A three-helix minibinder against a DM2 domain, swap by swap

The target is a DM2 domain-containing protein from Vitrella brassicaformis, and the chain shown may be only one domain of it. The binder is an 89-residue minibinder built mainly from helices.

Target sequence: MAAAAAAKKVGGLHKAMQLSPALASFMGRKQASRIDVNKAIWAHIKQNNLQKEKELRTILPDAQLKPLLSDREELNMFELPRELNKHFTKLPEADK
Starting binder sequence: SNLSDEEVIKLQKEFIAELKKELEKLEKEEGEEETILLAKQLAVSIKLYAANIPQAEPIAARFNAIMDAVYDALDAGDIDAAKEILRNN

In the starting model, the binder's first two helices did most of the work. Helix 2 ran across the middle of the site: Leu42 and Ile46 met the target's Phe78, Leu48 and Tyr49 reached its Trp42, and Lys40 and Gln41 met its Leu13. Helix 1 laid Phe15 against the target's Met77 and Phe78. It also carried a row of acids, with Glu14 and Glu18 pairing with Arg57 and Glu29 pairing with Arg82, joined there by Glu30 from the following loop. Helix 3 contributed less, through Tyr71 on Leu13 and Asp75 on Lys9. Structures and outcomes alike are computed: each effect reported here rests on how a structure prediction model scored the interface, not on a measurement, and whether any of these designs really binds is unknown.

The first trial combined E18N and D75I. On the binder, Glu18 in helix 1 formed a salt bridge with the target's Arg57 and lay against Phe78, while Asp75 in helix 3 paired with Lys9. Given both swaps, the binder was predicted to bind the target worse, so the starting design stayed as the current lead. The model settled on no reliable arrangement for either new side chain. Isoleucine cannot pair with Lys9 as aspartate did, which may be part of the reason, but the two swaps were not separated.

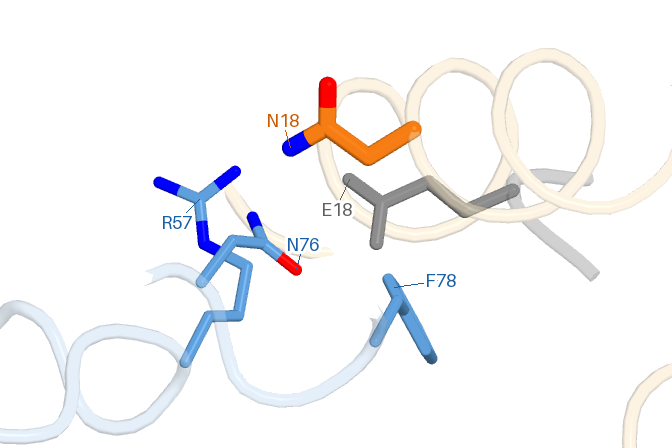
E18N on the binder, near target residues Arg57, Asn76 and Phe78, with the old side chain in gray, the new one in orange and the target in blue. The close-ups each come from a single predicted structure, whose polar contacts are dashed; the text counts only contacts that most of the models share.

The second trial paired L37D with S45N, both in helix 2. Leu37 rested on the target's Arg34, and Ser45 hydrogen-bonded to Asn38. Here the two swaps together lowered predicted binding by a large margin, and the lead was unchanged. Again the new contacts could not be read with any confidence. Asparagine is larger than serine and may have crowded its surroundings, but that is a guess, and L37D may have done the harm instead.

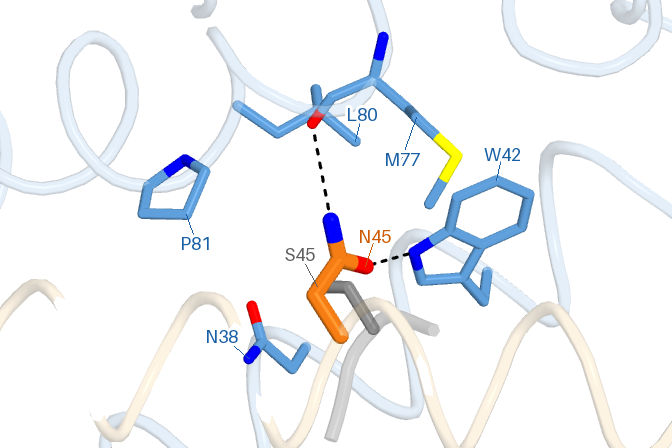
S45N on the binder, near target residues Asn38, Trp42, Met77, Leu80 and Pro81.

Next came E18Q with I36M. Glu18 had the contacts already described, and Ile36, at the start of helix 2, touched the target's Val10. In this variant the predicted interaction with the target was preserved, about level with the lead, which stayed in place. Gln18 still lay on Phe78 but no longer had a salt bridge to Arg57, and Met36 found no lasting contact. Glutamine is close to glutamate in size, which probably helped it keep its place on Phe78.

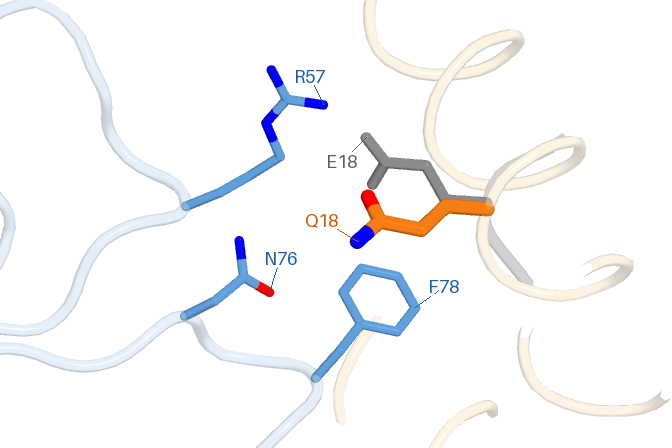
E18Q on the binder, near target residues Arg57, Asn76 and Phe78.

The fourth trial was G77P alone. Gly77 sits in a loop after helix 3 and made only marginal contact with the target's Val10. With proline there, the binder was expected to bind the target worse, and the lead was kept. Pro77 made no lasting contact, and Ile36 lost its own hold on Val10. Proline is much more rigid than glycine, so the loop may have been unable to keep its shape.

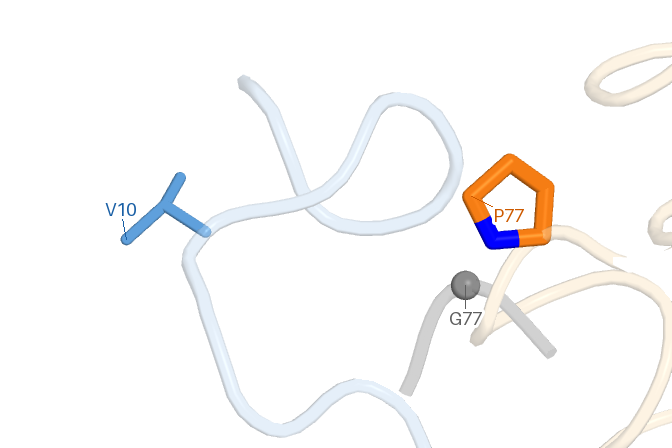
G77P on the binder, near target residue Val10.

The fifth trial joined E30R, in the loop after helix 1, to D75W in helix 3. Glu30 formed a salt bridge with the target's Arg82, and Asp75 paired with Lys9. Here the pair of swaps lowered predicted binding, and the lead did not change. Arg30 had only slight contact with Arg82 and Asn85, while Trp75 moved onto Val10. Glu22 picked up a salt bridge with Arg82, but Glu29 lost its own, and Leu48 came away from Trp42. Placing one arginine near another probably cost something through repulsion, though the share owed to D75W is unknown.

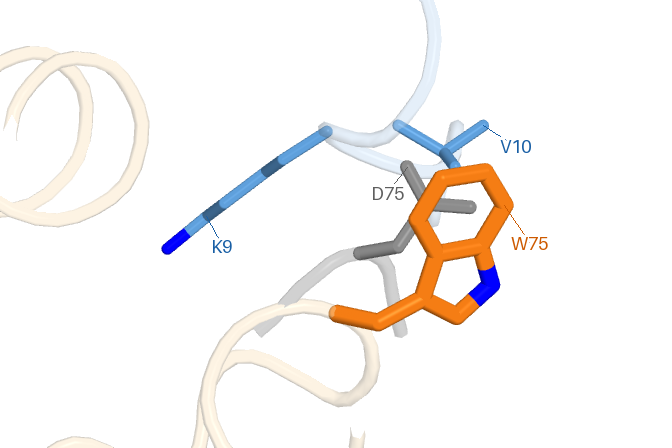
D75W on the binder, near target residues Lys9 and Val10.

Trial six brought in two tryptophans, K25W and L42W. Lys25, in helix 1, sat near the target's Arg82, a pairing of like charges, and Leu42, in helix 2, was packed against Phe78 and Pro81. In the double variant the predicted interaction was weakened, so the lead stood. Trp25 lay on Arg82, and Trp42 kept both of leucine's partners. However, Glu29 and Glu30 lost their salt bridges with Arg82, and Gln41 lost Arg34. The added bulk may have pushed these neighbors out of place, but which tryptophan was responsible cannot be told.

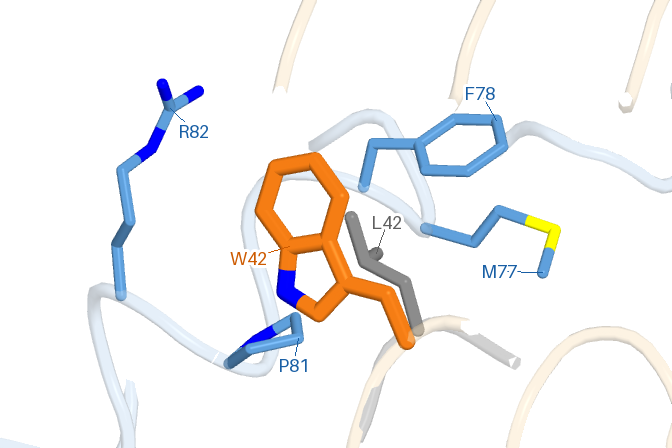
L42W on the binder, near target residues Met77, Phe78, Pro81 and Arg82.

The seventh trial was Y49F. Tyr49, toward the end of helix 2, packed against the target's Trp42, Leu56 and Met77. With phenylalanine there, the binder was predicted to bind the target better, and Y49F was carried forward as the new current lead. Phe49 kept all three contacts, and Lys25 was no longer close to Arg82. The swap removes only a hydroxyl, so a likely reason is that a purely greasy ring suits these mostly greasy neighbors slightly better.

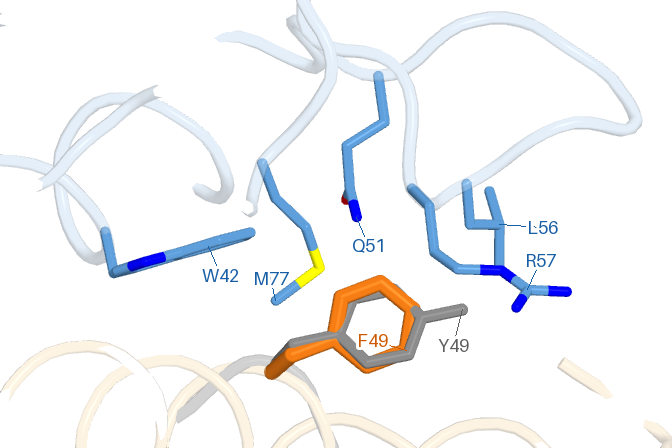
Y49F on the binder, near target residues Trp42, Gln51, Leu56, Arg57 and Met77.

Trial eight combined L19F in helix 1 with I46G in helix 2. Leu19 only grazed the target's Phe78, whereas Ile46 packed on that same residue. Here the two swaps raised predicted binding by a large margin, and both were carried into the new lead. Phe19 now packed on Phe78, while Gly46, with no side chain to offer, had no lasting contact. Glu14 gained a hydrogen bond from its backbone to Arg57, and Glu18 gained one to Asn76. Perhaps the larger ring took over Phe78 as the glycine made room, but the two effects were never isolated.

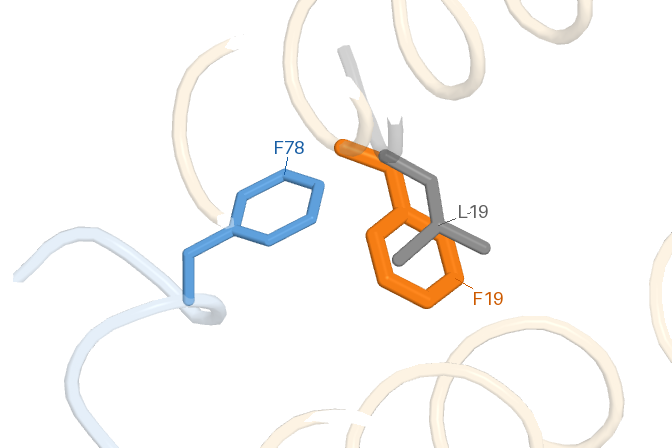
L19F on the binder, near target residue Phe78.

Trial nine paired I36Y with L48N, both in helix 2. In the current lead Ile36 had no lasting target contact, and Leu48 packed on the target's Asn38, Lys39 and Trp42. In this variant the predicted interaction was preserved, and the lead stayed. Tyr36 also found no partner, while Asn48 hydrogen-bonded to Asn38 and kept Trp42. Gln41 and Asn52 gained hydrogen bonds, but Glu29 lost its salt bridge with Arg82 and Glu34 its hydrogen bond to Asn85. Polar gains may simply have offset the losses.

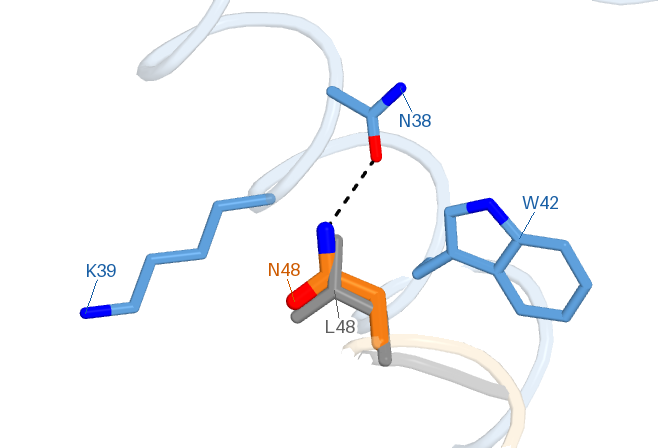
L48N on the binder, near target residues Asn38, Lys39 and Trp42.

The tenth trial was Q41T. Gln41, in the middle of helix 2, packed on the target's Leu13, Arg34 and Pro81, and its backbone hydrogen-bonded to Asn38. Given threonine, the binder was expected to bind the target no differently, and the lead was kept. Thr41 held only Pro81, as a shorter side chain might, while Leu38 gained contact with Asn85. The contacts do not fully explain why so little was lost.

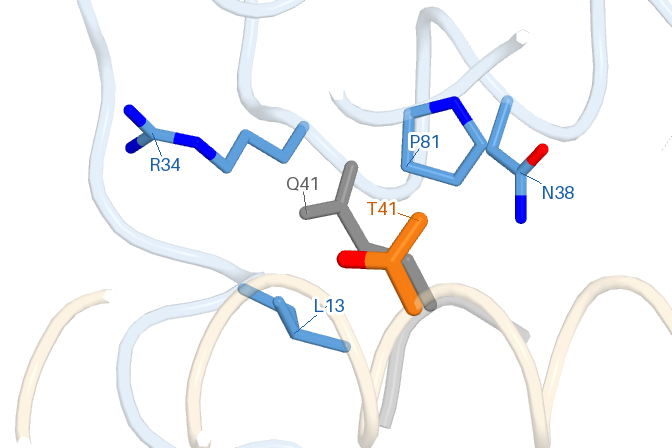
Q41T on the binder, near target residues Leu13, Arg34, Asn38 and Pro81.

Trial eleven was F49Y, restoring the starting residue within the current lead. Phe49 packed on the target's Trp42, Leu56, Arg57 and Met77. Here the swap kept predicted binding steady, and the lead remained as it was. Tyr49 touched the same four residues, though Glu14 lost its backbone hydrogen bond to Arg57. Both side chains are aromatic and nearly the same size, which probably explains the tie; the hydroxyl seemed to matter less than it had in the starting design.

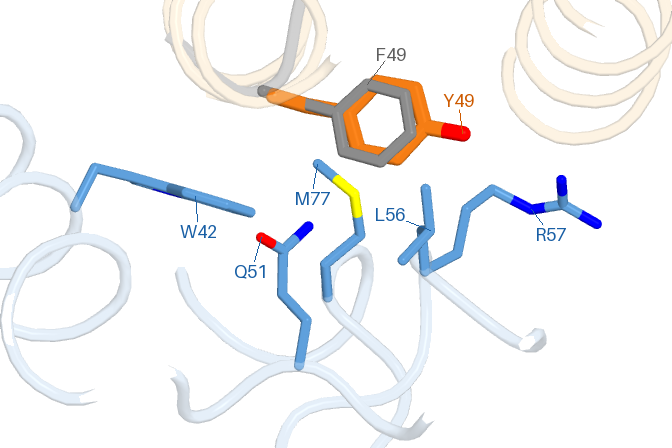
F49Y on the binder, near target residues Trp42, Gln51, Leu56, Arg57 and Met77.

In the twelfth trial, L11V, the residue changed was Leu11 of helix 1, which just reached the target's Leu56. In the variant the predicted interaction was preserved, leaving the lead in place. Val11, a little shorter, made no lasting contact. With so little contact to begin with, there was probably little to lose.

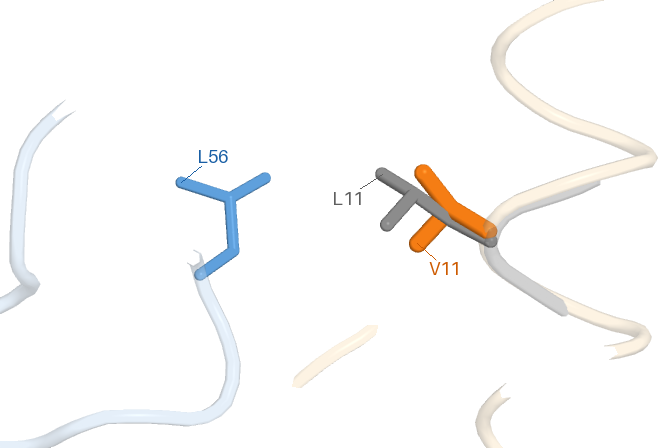
L11V on the binder, near target residue Leu56.

The thirteenth trial was K40Y. Lys40, in helix 2, used its side chain to hydrogen-bond to the backbone of the target's Val10 and also packed on Leu13. With tyrosine, the binder was predicted to bind the target far worse, and the lead was unchanged. Tyr40 kept Leu13 but not the hydrogen bond to Val10. Losing that polar contact is the likeliest visible reason, although tyrosine's bulky ring could also have been a poor fit.

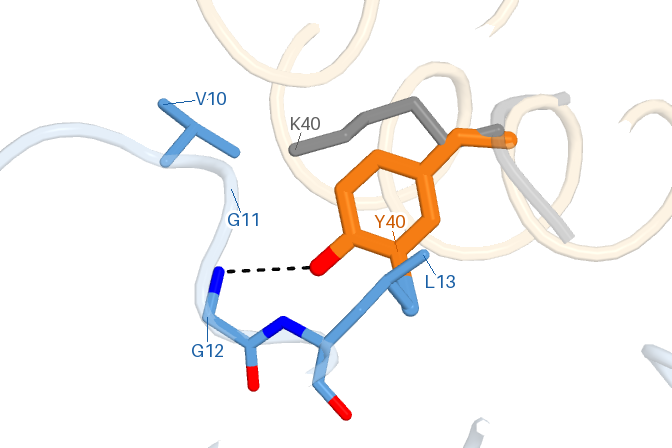
K40Y on the binder, near target residues Val10, Gly11, Gly12 and Leu13.

Trial fourteen paired E22V in helix 1 with E34T at the start of helix 2. Glu22 lay against the target's Phe78, and Glu34 hydrogen-bonded to Asn85. Here the two swaps kept predicted binding steady, and the lead held. Val22 stayed on Phe78, as a greasy side chain plausibly would, while Thr34 lost Asn85. Leu38 made a new contact with Asn85.

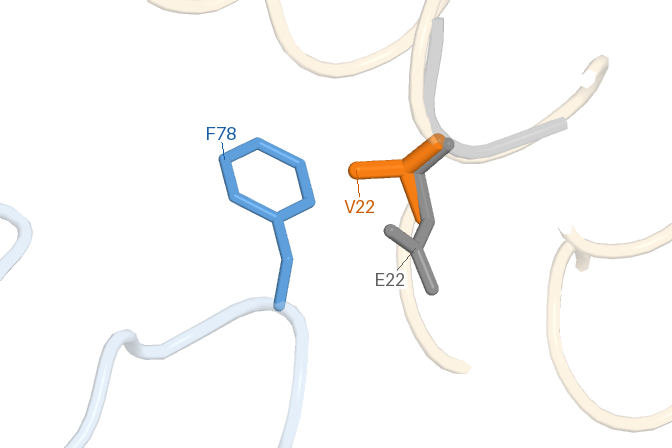
E22V on the binder, near target residue Phe78.

Trial fifteen combined E14Q with S45F. Glu14, in helix 1, had a salt bridge and a backbone hydrogen bond to the target's Arg57, and Ser45, in helix 2, hydrogen-bonded to Asn38. In the double variant the predicted interaction was greatly weakened, so the lead stayed. Gln14 still packed on Arg57 but without the charge pairing. Phe45 touched Asn38, Trp42, Leu80 and Pro81, yet Gln41 lost its backbone hydrogen bond to Asn38. A large ring in place of a small serine may have disturbed the fit despite its added contacts, but E14Q could share the blame.

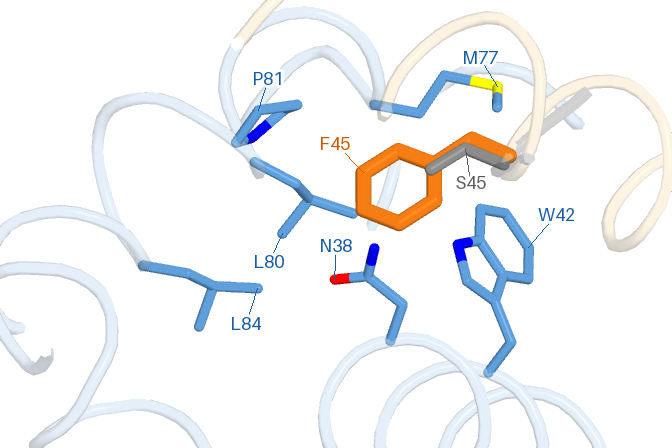
S45F on the binder, near target residues Asn38, Trp42, Met77, Leu80, Pro81 and Leu84.

Trial sixteen was L74M, in helix 3, where Leu74 had no lasting contact with the target. Given methionine, the binder was expected to bind the target no differently, and the lead was kept. Met74 made no target contact either. Both side chains are greasy and similar in size, so a tie is unsurprising.

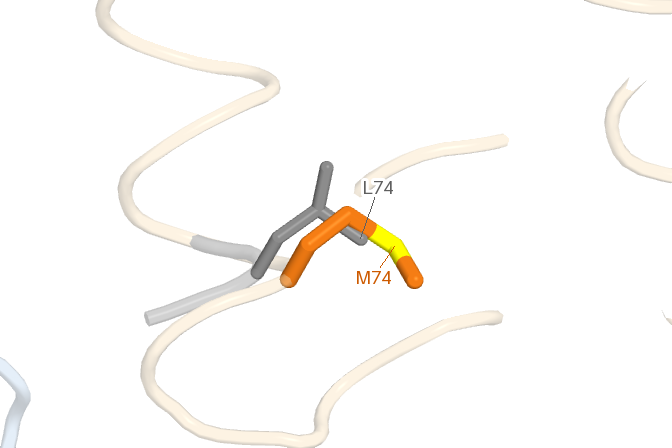
L74M on the binder, with no target residue close enough to be drawn.

Trial seventeen put in two lysines, E29K in helix 1 and L38K in helix 2. Glu29 formed a salt bridge with the target's Arg82, and Leu38 packed on Pro81. Here the pair lowered predicted binding by a large margin, and the lead stood. Lys29 had no lasting contact, and Lys38 only skimmed Asn85. Glu30 also lost its salt bridge with Arg82, though Glu22 gained one. Adding positive charge near an arginine was probably unfavorable, but the loss cannot be divided between the two swaps.

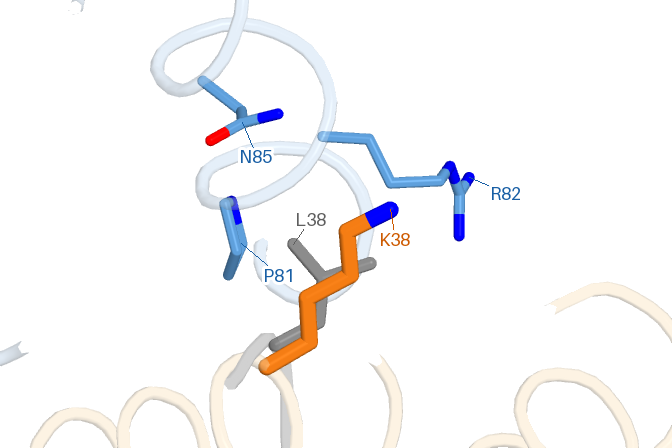
L38K on the binder, near target residues Pro81, Arg82 and Asn85.

Trial eighteen was Q41N, at the helix 2 position where Gln41 packed on the target's Leu13, Arg34 and Pro81 and its backbone hydrogen-bonded to Asn38. In the variant the predicted interaction was preserved, and the lead did not change. Asn41 kept Leu13 and the backbone hydrogen bond, and its side chain added another to Asn38, while Arg34 and Pro81 were lost. The new polar contact may have made up for the lost packing.

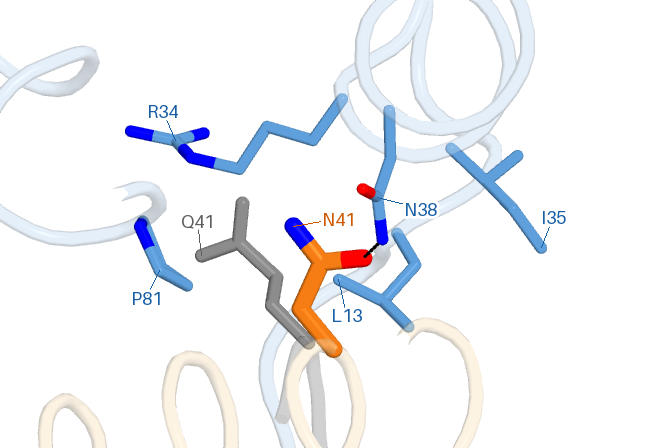
Q41N on the binder, near target residues Leu13, Arg34, Ile35, Asn38 and Pro81.

The best design overall was therefore the lead set in trial eight, which carries Y49F, L19F and I46G and is predicted to be far better than the start.

Final binder sequence: SNLSDEEVIKLQKEFIAEFKKELEKLEKEEGEEETILLAKQLAVSGKLFAANIPQAEPIAARFNAIMDAVYDALDAGDIDAAKEILRNN

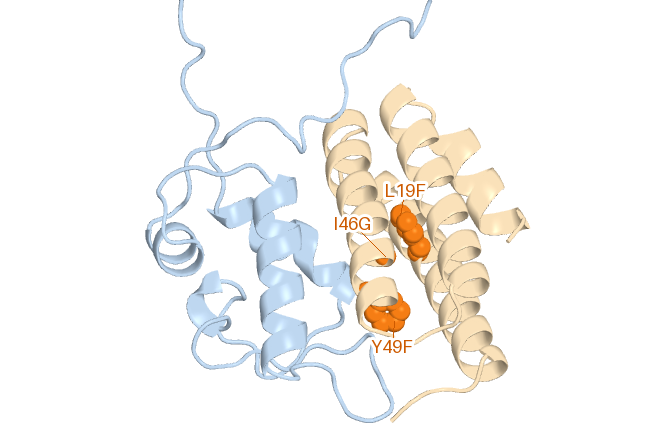
The whole final complex, with the target in pale blue, the binder in pale orange and the side chains that differ from the start shown as orange spheres.

Taken together, the predictions favor a binder that covers the target's greasy patch around Phe78, Met77 and Trp42 and places acids beside its arginines. Position 49 wants an aromatic ring: phenylalanine ranked ahead of tyrosine in the starting design and level with it later. Phenylalanine at 19 together with glycine at 46 brought the largest gain, but only as a pair, so neither can be credited alone. Lysine at 40 has the clearest single-swap support, since tyrosine there was far worse; a side chain that can hydrogen-bond to the backbone of Val10 looks valuable.

Near the target's Arg82, acids at 29 and 30 are the safer choice, and added positive charge is best avoided, though each such trial also changed something else. The same doubt applies to keeping leucine at 37, 38 and 42, a small serine at 45 and aspartate at 75. The value of an acid at 18 is less clear, because glutamine held level in one pair and asparagine appeared in a worse one. Proline at 77 is best avoided. Position 41 accepted glutamine, threonine or asparagine, and positions 11 and 74 accepted modest greasy swaps, so these look like places to adjust other properties. Contact counting alone is a poor guide: phenylalanine at 45 touched more of the target, yet its trial ranked far worse.